# Side-chain replacements in a nanobody designed against a DUF2190 protein

The target was a DUF2190 domain-containing protein from a marine sediment metagenome.

Target sequence: MTVATVIEAPTIFERRVIANATAVPIGTIMKLTDANTVVVSAADSDPFGGIAWVEHTASEGVTEMTVAMNGRWAITTTAAAIPPGNACSIGGADVVALATEADTIVGSVVGKVLNTIGGGGGVAIVEVGQLV

The site combined strand residues from near both ends of the chain with neighboring loops, one of them rich in glycine. The binder was a 119-residue nanobody.

Starting sequence: QVQLVESGGGLVQPGGSLRLSCAASGFTLIDYVNYWVRQAPGKGPEWLSHMIGEGGDTKYTDSVKGRFTISRDNAKNTLYLQMNSLKPDDTAVYYCVALEPYETLEEYWGQGTQVTVSS

Initially, the binder's framework Trp47 lay against target Thr76, Gly121 and Gly122, with a backbone hydrogen bond to Gly120. Its CDR2 loop met target Thr5 and Val123, while CDR3 met target Ile7, Arg72, Leu114 and Ile125. Numbering is sequential along each chain and follows no antibody scheme.

All complexes were modeled, and every outcome was predicted rather than measured. Each step was compared with the working design, the best one found up to that point.

## Step 1: Thr104→Ser and Glu107→Thr

Neither of these CDR3 residues had a steady contact with the target. The variant was predicted to lose much of its affinity and was dropped. The new residues made no steady contacts either, so the interface did not explain the loss.

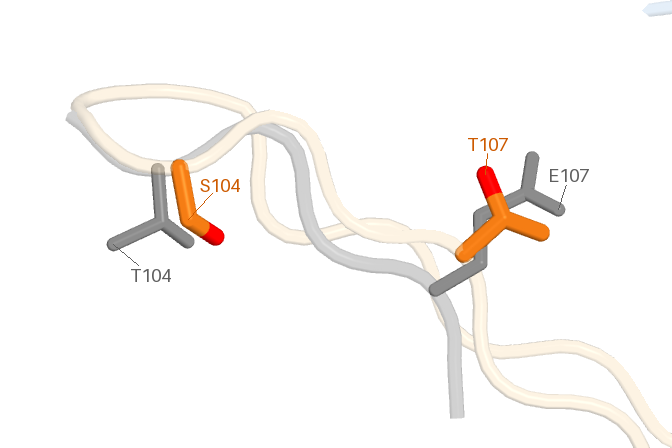
Thr104→Ser and Glu107→Thr, with old side chains gray and new ones orange; target residues, blue in close-ups, were too distant to be drawn here. The close-ups each come from a single predicted structure, whose polar contacts are dashed; the text counts only contacts that most of the models share.

## Step 2: Tyr102→Trp

Tyr102 in CDR3 rested on target Ile7, and its backbone hydrogen-bonded to target Arg72. Tryptophan, placed in the working design, shifted predicted binding unfavorably and was not kept. It preserved both contacts and also reached target Glu8, suggesting that extra ring surface beside this carboxylate was of little use.

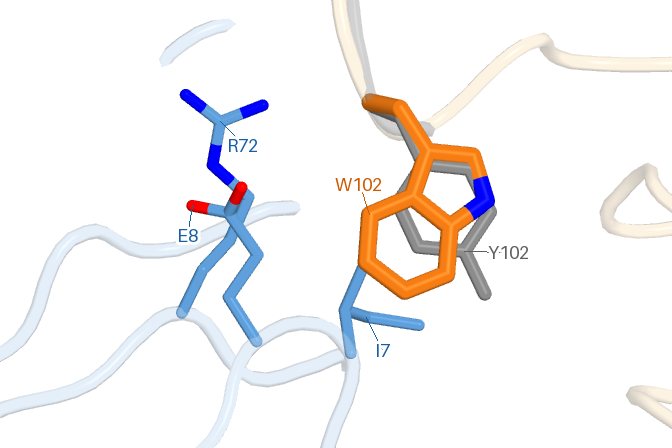
Tyr102→Trp with target Ile7, Glu8 and Arg72.

## Step 3: Leu105→Met

Leu105 in CDR3 lay against target Leu114 and Ile125. With methionine, the modeled binder held the target about as firmly, and leucine stayed. Methionine kept both partners, and it and binder Leu99 gained contact with target Asn115. The hydrophobic patch apparently accepted either nonpolar side chain.

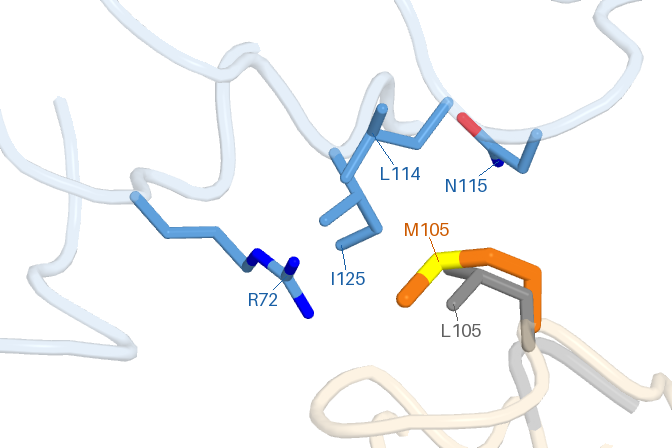
Leu105→Met with target Arg72, Leu114, Asn115 and Ile125.

## Step 4: Pro101→Tyr and Tyr102→Trp

In CDR3, Pro101 touched target Ile7 and Ile125, Tyr102 touched Ile7, and both backbones bonded to target Arg72. The binder bearing both replacements was predicted to stick far worse than the working design and was discarded. It could not be placed reliably on the target. Because Trp102 alone had cost less, replacing the proline probably added to the damage.

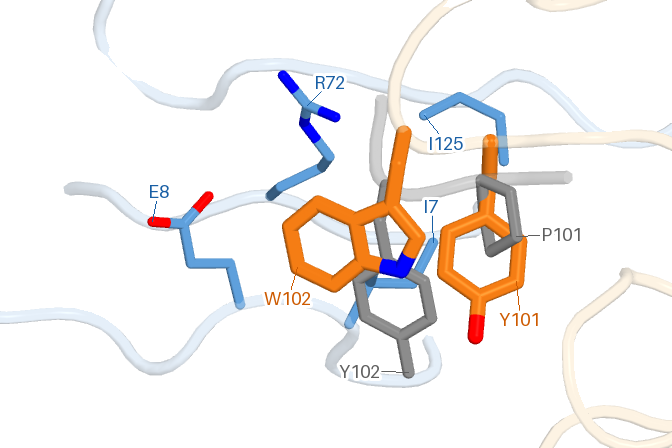
Pro101→Tyr and Tyr102→Trp with target Ile7, Glu8, Arg72 and Ile125.

## Step 5: Thr58→Asn and Tyr102→His

Thr58 in CDR2 had no steady partner, whereas Tyr102 engaged target Ile7 and Arg72. With these replacements, predicted binding improved, and both entered the working design. Asn58 only grazed target Met1. His102 kept the tyrosine's contacts and added a hydrogen bond to target Glu8. An imidazole donating to that carboxylate may have helped, although neither replacement was tested alone.

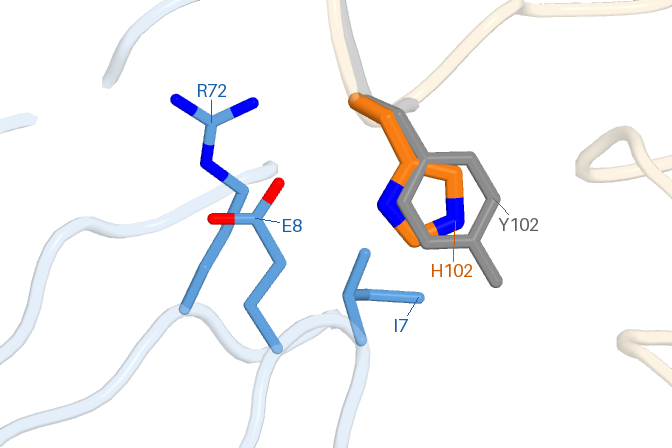
Tyr102→His with target Ile7, Glu8 and Arg72.

## Step 6: Pro101→Thr

Pro101 sat against target Ile7 and Ile125, its backbone bonded to Arg72. The threonine variant was predicted to lose affinity sharply, so proline stayed. Threonine made the same contacts, but the bond from binder His102 to target Glu8 disappeared. Proline restricts the backbone and may have held its neighbor in position.

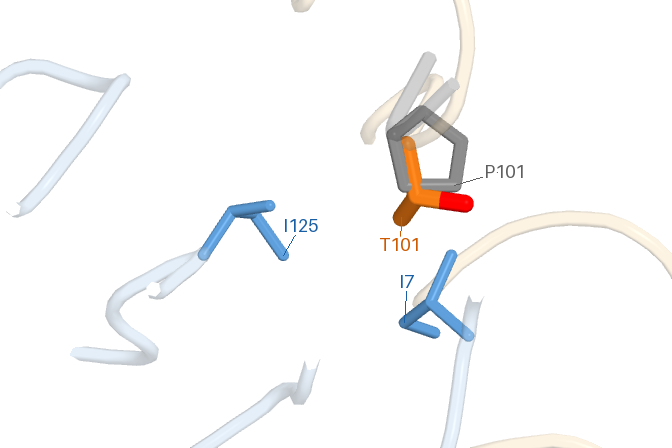
Pro101→Thr with target Ile7 and Ile125.

## Step 7: Lys59→Leu

In the working design, CDR2 Lys59 ran along target Met1, Thr2 and Val3 and hydrogen-bonded to the Val3 backbone. Leucine shifted computed binding very unfavorably and was rejected. It touched target Thr76 instead, and binder His102 lost its bond to Glu8. Leucine presumably lacked both the reach and the amino group needed to hold the target's N-terminal segment.

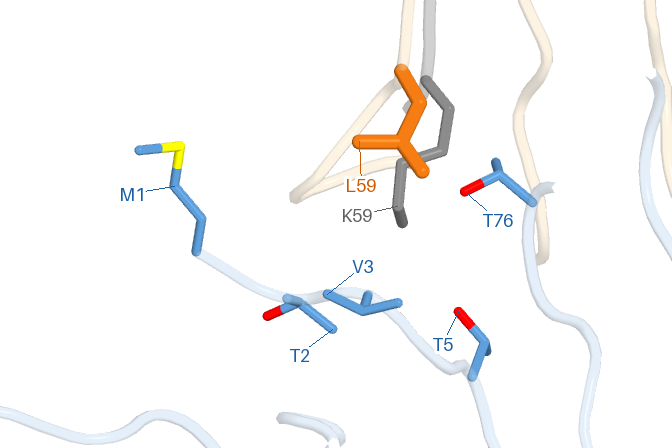
Lys59→Leu with target Met1, Thr2, Val3, Thr5 and Thr76.

## Step 8: His50→Thr

His50 in CDR2 leaned on target Val123. With threonine, the modeled binder held the target more firmly, and the replacement was carried forward. Thr50 still met Val123. Binder Lys59 gained a hydrogen bond to target Thr5 but lost its packing against Val3, and binder Pro101 lost contact with Ile125. Threonine's branched, methyl-bearing side chain may have fitted the valine better than an imidazole did.

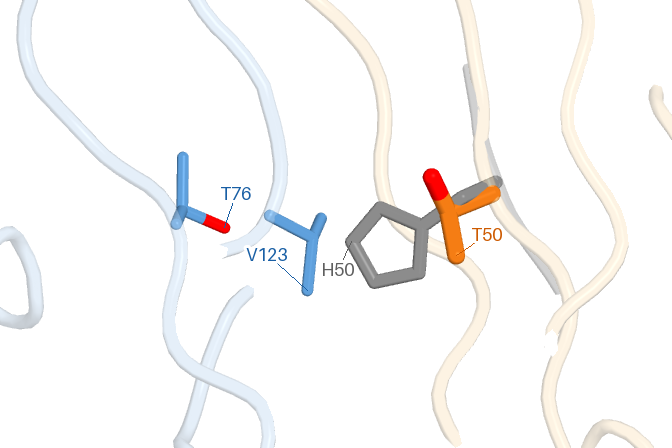
His50→Thr with target Thr76 and Val123.

## Step 9: Ile52→Leu

Ile52 in CDR2 contacted target Thr5. The binder bearing leucine was expected to stick worse than the working design and was set aside. Leucine also touched Thr5, so the contacts did not explain the difference; the position of the side chain's branch may have mattered.

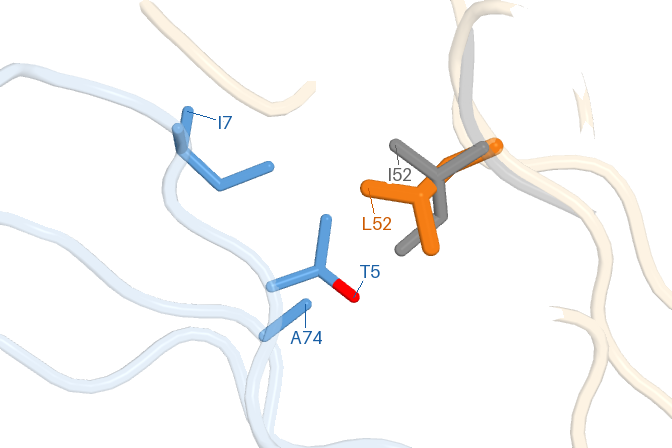
Ile52→Leu with target Thr5, Ile7 and Ala74.

## Step 10: Val33→Met and Leu105→Met

Val33 in CDR1 scarcely reached target Ile125, while Leu105 covered target Leu114 and Ile125. With the two methionines, predicted binding improved, and both were adopted. Met33 lay across target Val123 and Ile125, and Met105 kept the leucine's partners. Binder Pro101 regained contact with Ile125 as binder Leu99 lost it. Since Leu105→Met alone had been neutral in the starting design, the longer nonpolar reach of Met33 was the likelier cause.

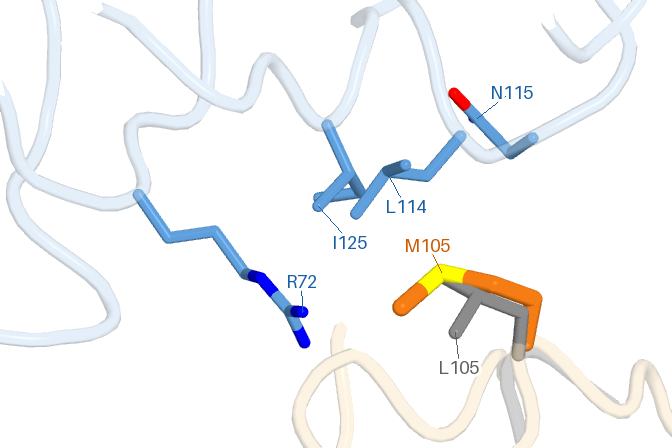
Leu105→Met with target Arg72, Leu114, Asn115 and Ile125.

## Step 11: Thr50→His

This step restored histidine where Thr50 touched target Val123. The variant was predicted to lose a great deal of affinity, and threonine remained. Histidine still met Val123, but binder Trp47 lost its bond to target Gly120 and its contact with Gly121, and binder Asp57 lost its hydrogen bond to target Thr5. The ring appeared to unsettle the surrounding interface.

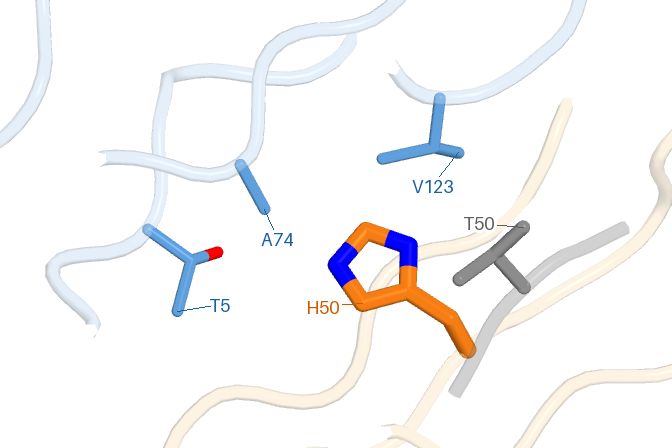
Thr50→His with target Thr5, Ala74 and Val123.

## Step 12: Leu99→His

Leu99 in CDR3 now rested against target Asn115. Histidine, placed in the working design, caused a large unfavorable shift in predicted binding and was not retained. It touched target Ile125 instead, while binder Pro101 lost that contact. A polar ring may have been a poor partner for this hydrophobic surface.

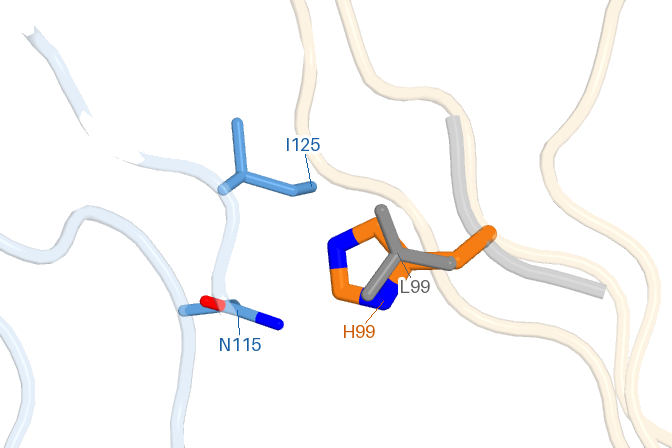
Leu99→His with target Asn115 and Ile125.

## Step 13: Thr50→Lys and Ile52→Thr

Thr50 met target Val123, and Ile52 by now touched both target Thr5 and Ile7. With these replacements, the binder was predicted to hold the target far less firmly, and neither was kept. No dependable arrangement of the complex emerged. A charge beside Val123 or reduced nonpolar cover of Ile7 could have been responsible.

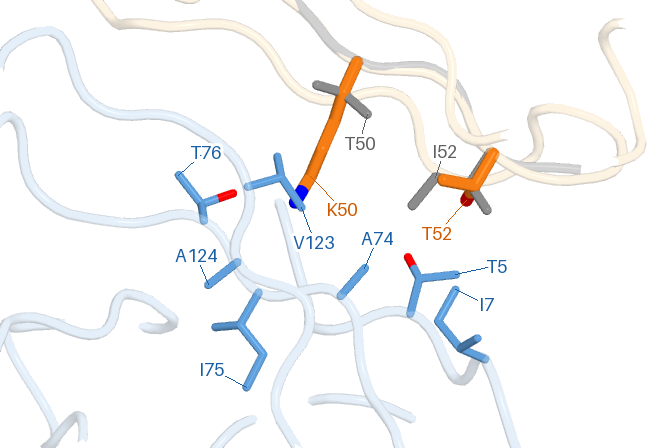
Thr50→Lys and Ile52→Thr laid onto the earlier design's pose, with target residues including Thr5, Ile7, Thr76 and Val123.

## Step 14: Thr50→Ser and His102→Val

Thr50 adjoined target Val123, while His102 engaged target Ile7, Glu8 and Arg72. The binder bearing serine and valine was predicted to stick worse than the working design and was dropped. Ser50 only brushed Val123, and Val102 kept just the backbone bond to Arg72. Both smaller side chains gave up contact, so either could have contributed.

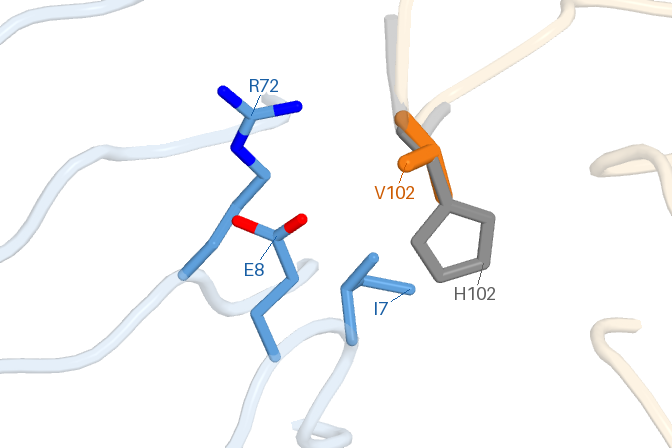
His102→Val with target Ile7, Glu8 and Arg72.

## Step 15: Thr50→Trp and Ile52→Trp

Together, Thr50 and Ile52 covered target Val123, Thr5 and Ile7. With two tryptophans, predicted binding weakened, and the working design stood. The rings kept those partners, and Trp50 added target Thr2. Other contacts formed, including binder Tyr35 with Val123, but binder Met33 lost Val123 and Ile125, and binder Trp47 lost target Thr76. The added bulk seemed to trade useful contacts for less useful ones.

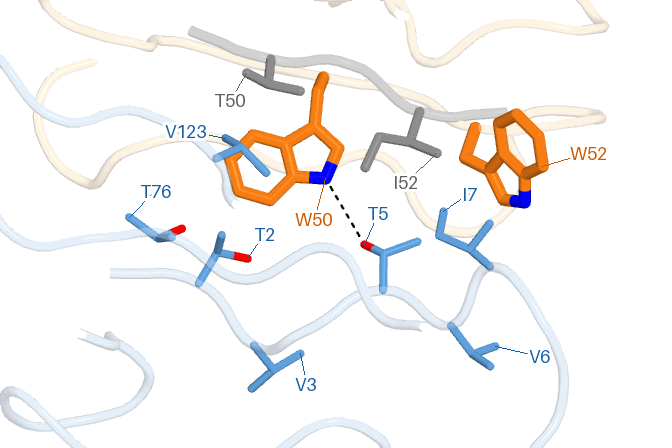
Thr50→Trp and Ile52→Trp with target residues including Thr2, Thr5, Ile7, Thr76 and Val123.

## Step 16: His102→Arg and Met105→Leu

His102 touched target Ile7 and bonded to Glu8 and Arg72, while Met105 lay on target Leu114 and Ile125. The variant was predicted to keep roughly the affinity of the working design, which was left unchanged. All of these contacts persisted except the Glu8 bond, despite arginine's complementary charge. That bond was therefore probably not essential.

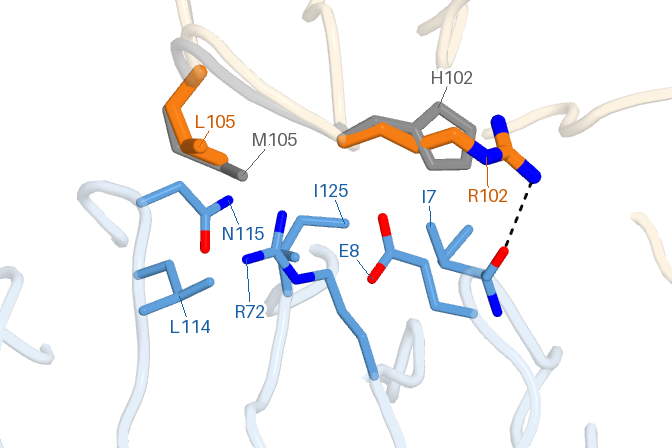
His102→Arg and Met105→Leu with target Ile7, Glu8, Arg72, Leu114, Asn115 and Ile125.

## The final design

The best design carried Val33→Met, His50→Thr, Thr58→Asn, Tyr102→His and Leu105→Met. It was predicted to bind far better than the starting design, with a confidently modeled interface.

Final sequence: QVQLVESGGGLVQPGGSLRLSCAASGFTLIDYMNYWVRQAPGKGPEWLSTMIGEGGDNKYTDSVKGRFTISRDNAKNTLYLQMNSLKPDDTAVYYCVALEPHETMEEYWGQGTQVTVSS

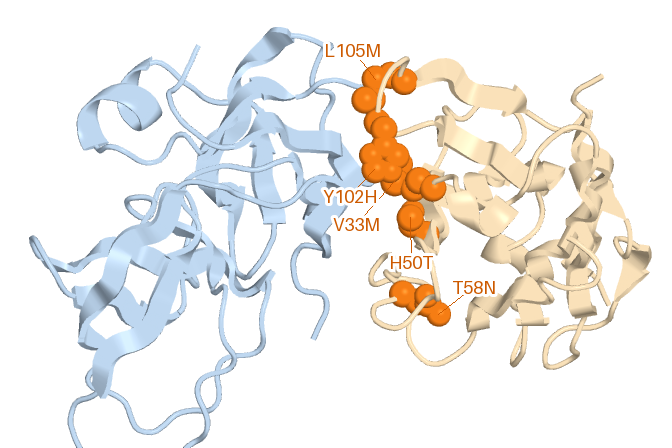
The final complex, with the target pale blue, the binder pale orange and the side chains that differ from the start as orange spheres.

## What the predictions favored

The predictions favored nonpolar cover of target Ile7, Leu114, Val123 and Ile125. The binder supplied it through methionine at 33, isoleucine at 52, proline at 101 and either leucine or methionine at 105. Threonine was the best residue tried at binder position 50, and leucine was preferred to histidine at 99.

Hydrogen bonds bordered this patch. The models favored the long donor Lys59 beside the target's N-terminal segment, and histidine, or possibly arginine, at binder position 102 against target Ile7. The binder backbone at 101 and 102 bonded to target Arg72. Binder Trp47 and Asp57 engaged the target's glycine-rich loop and Thr5, respectively, although neither was varied.

The predictions disfavored replacing binder Pro101, putting leucine at 52 or 59, histidine at 50 or 99, or tryptophan at 102. Paired replacements that made position 50 charged, smaller or very bulky also fared worse, as did changing Thr104 and Glu107 together, even though those two residues had no steady contact with the target.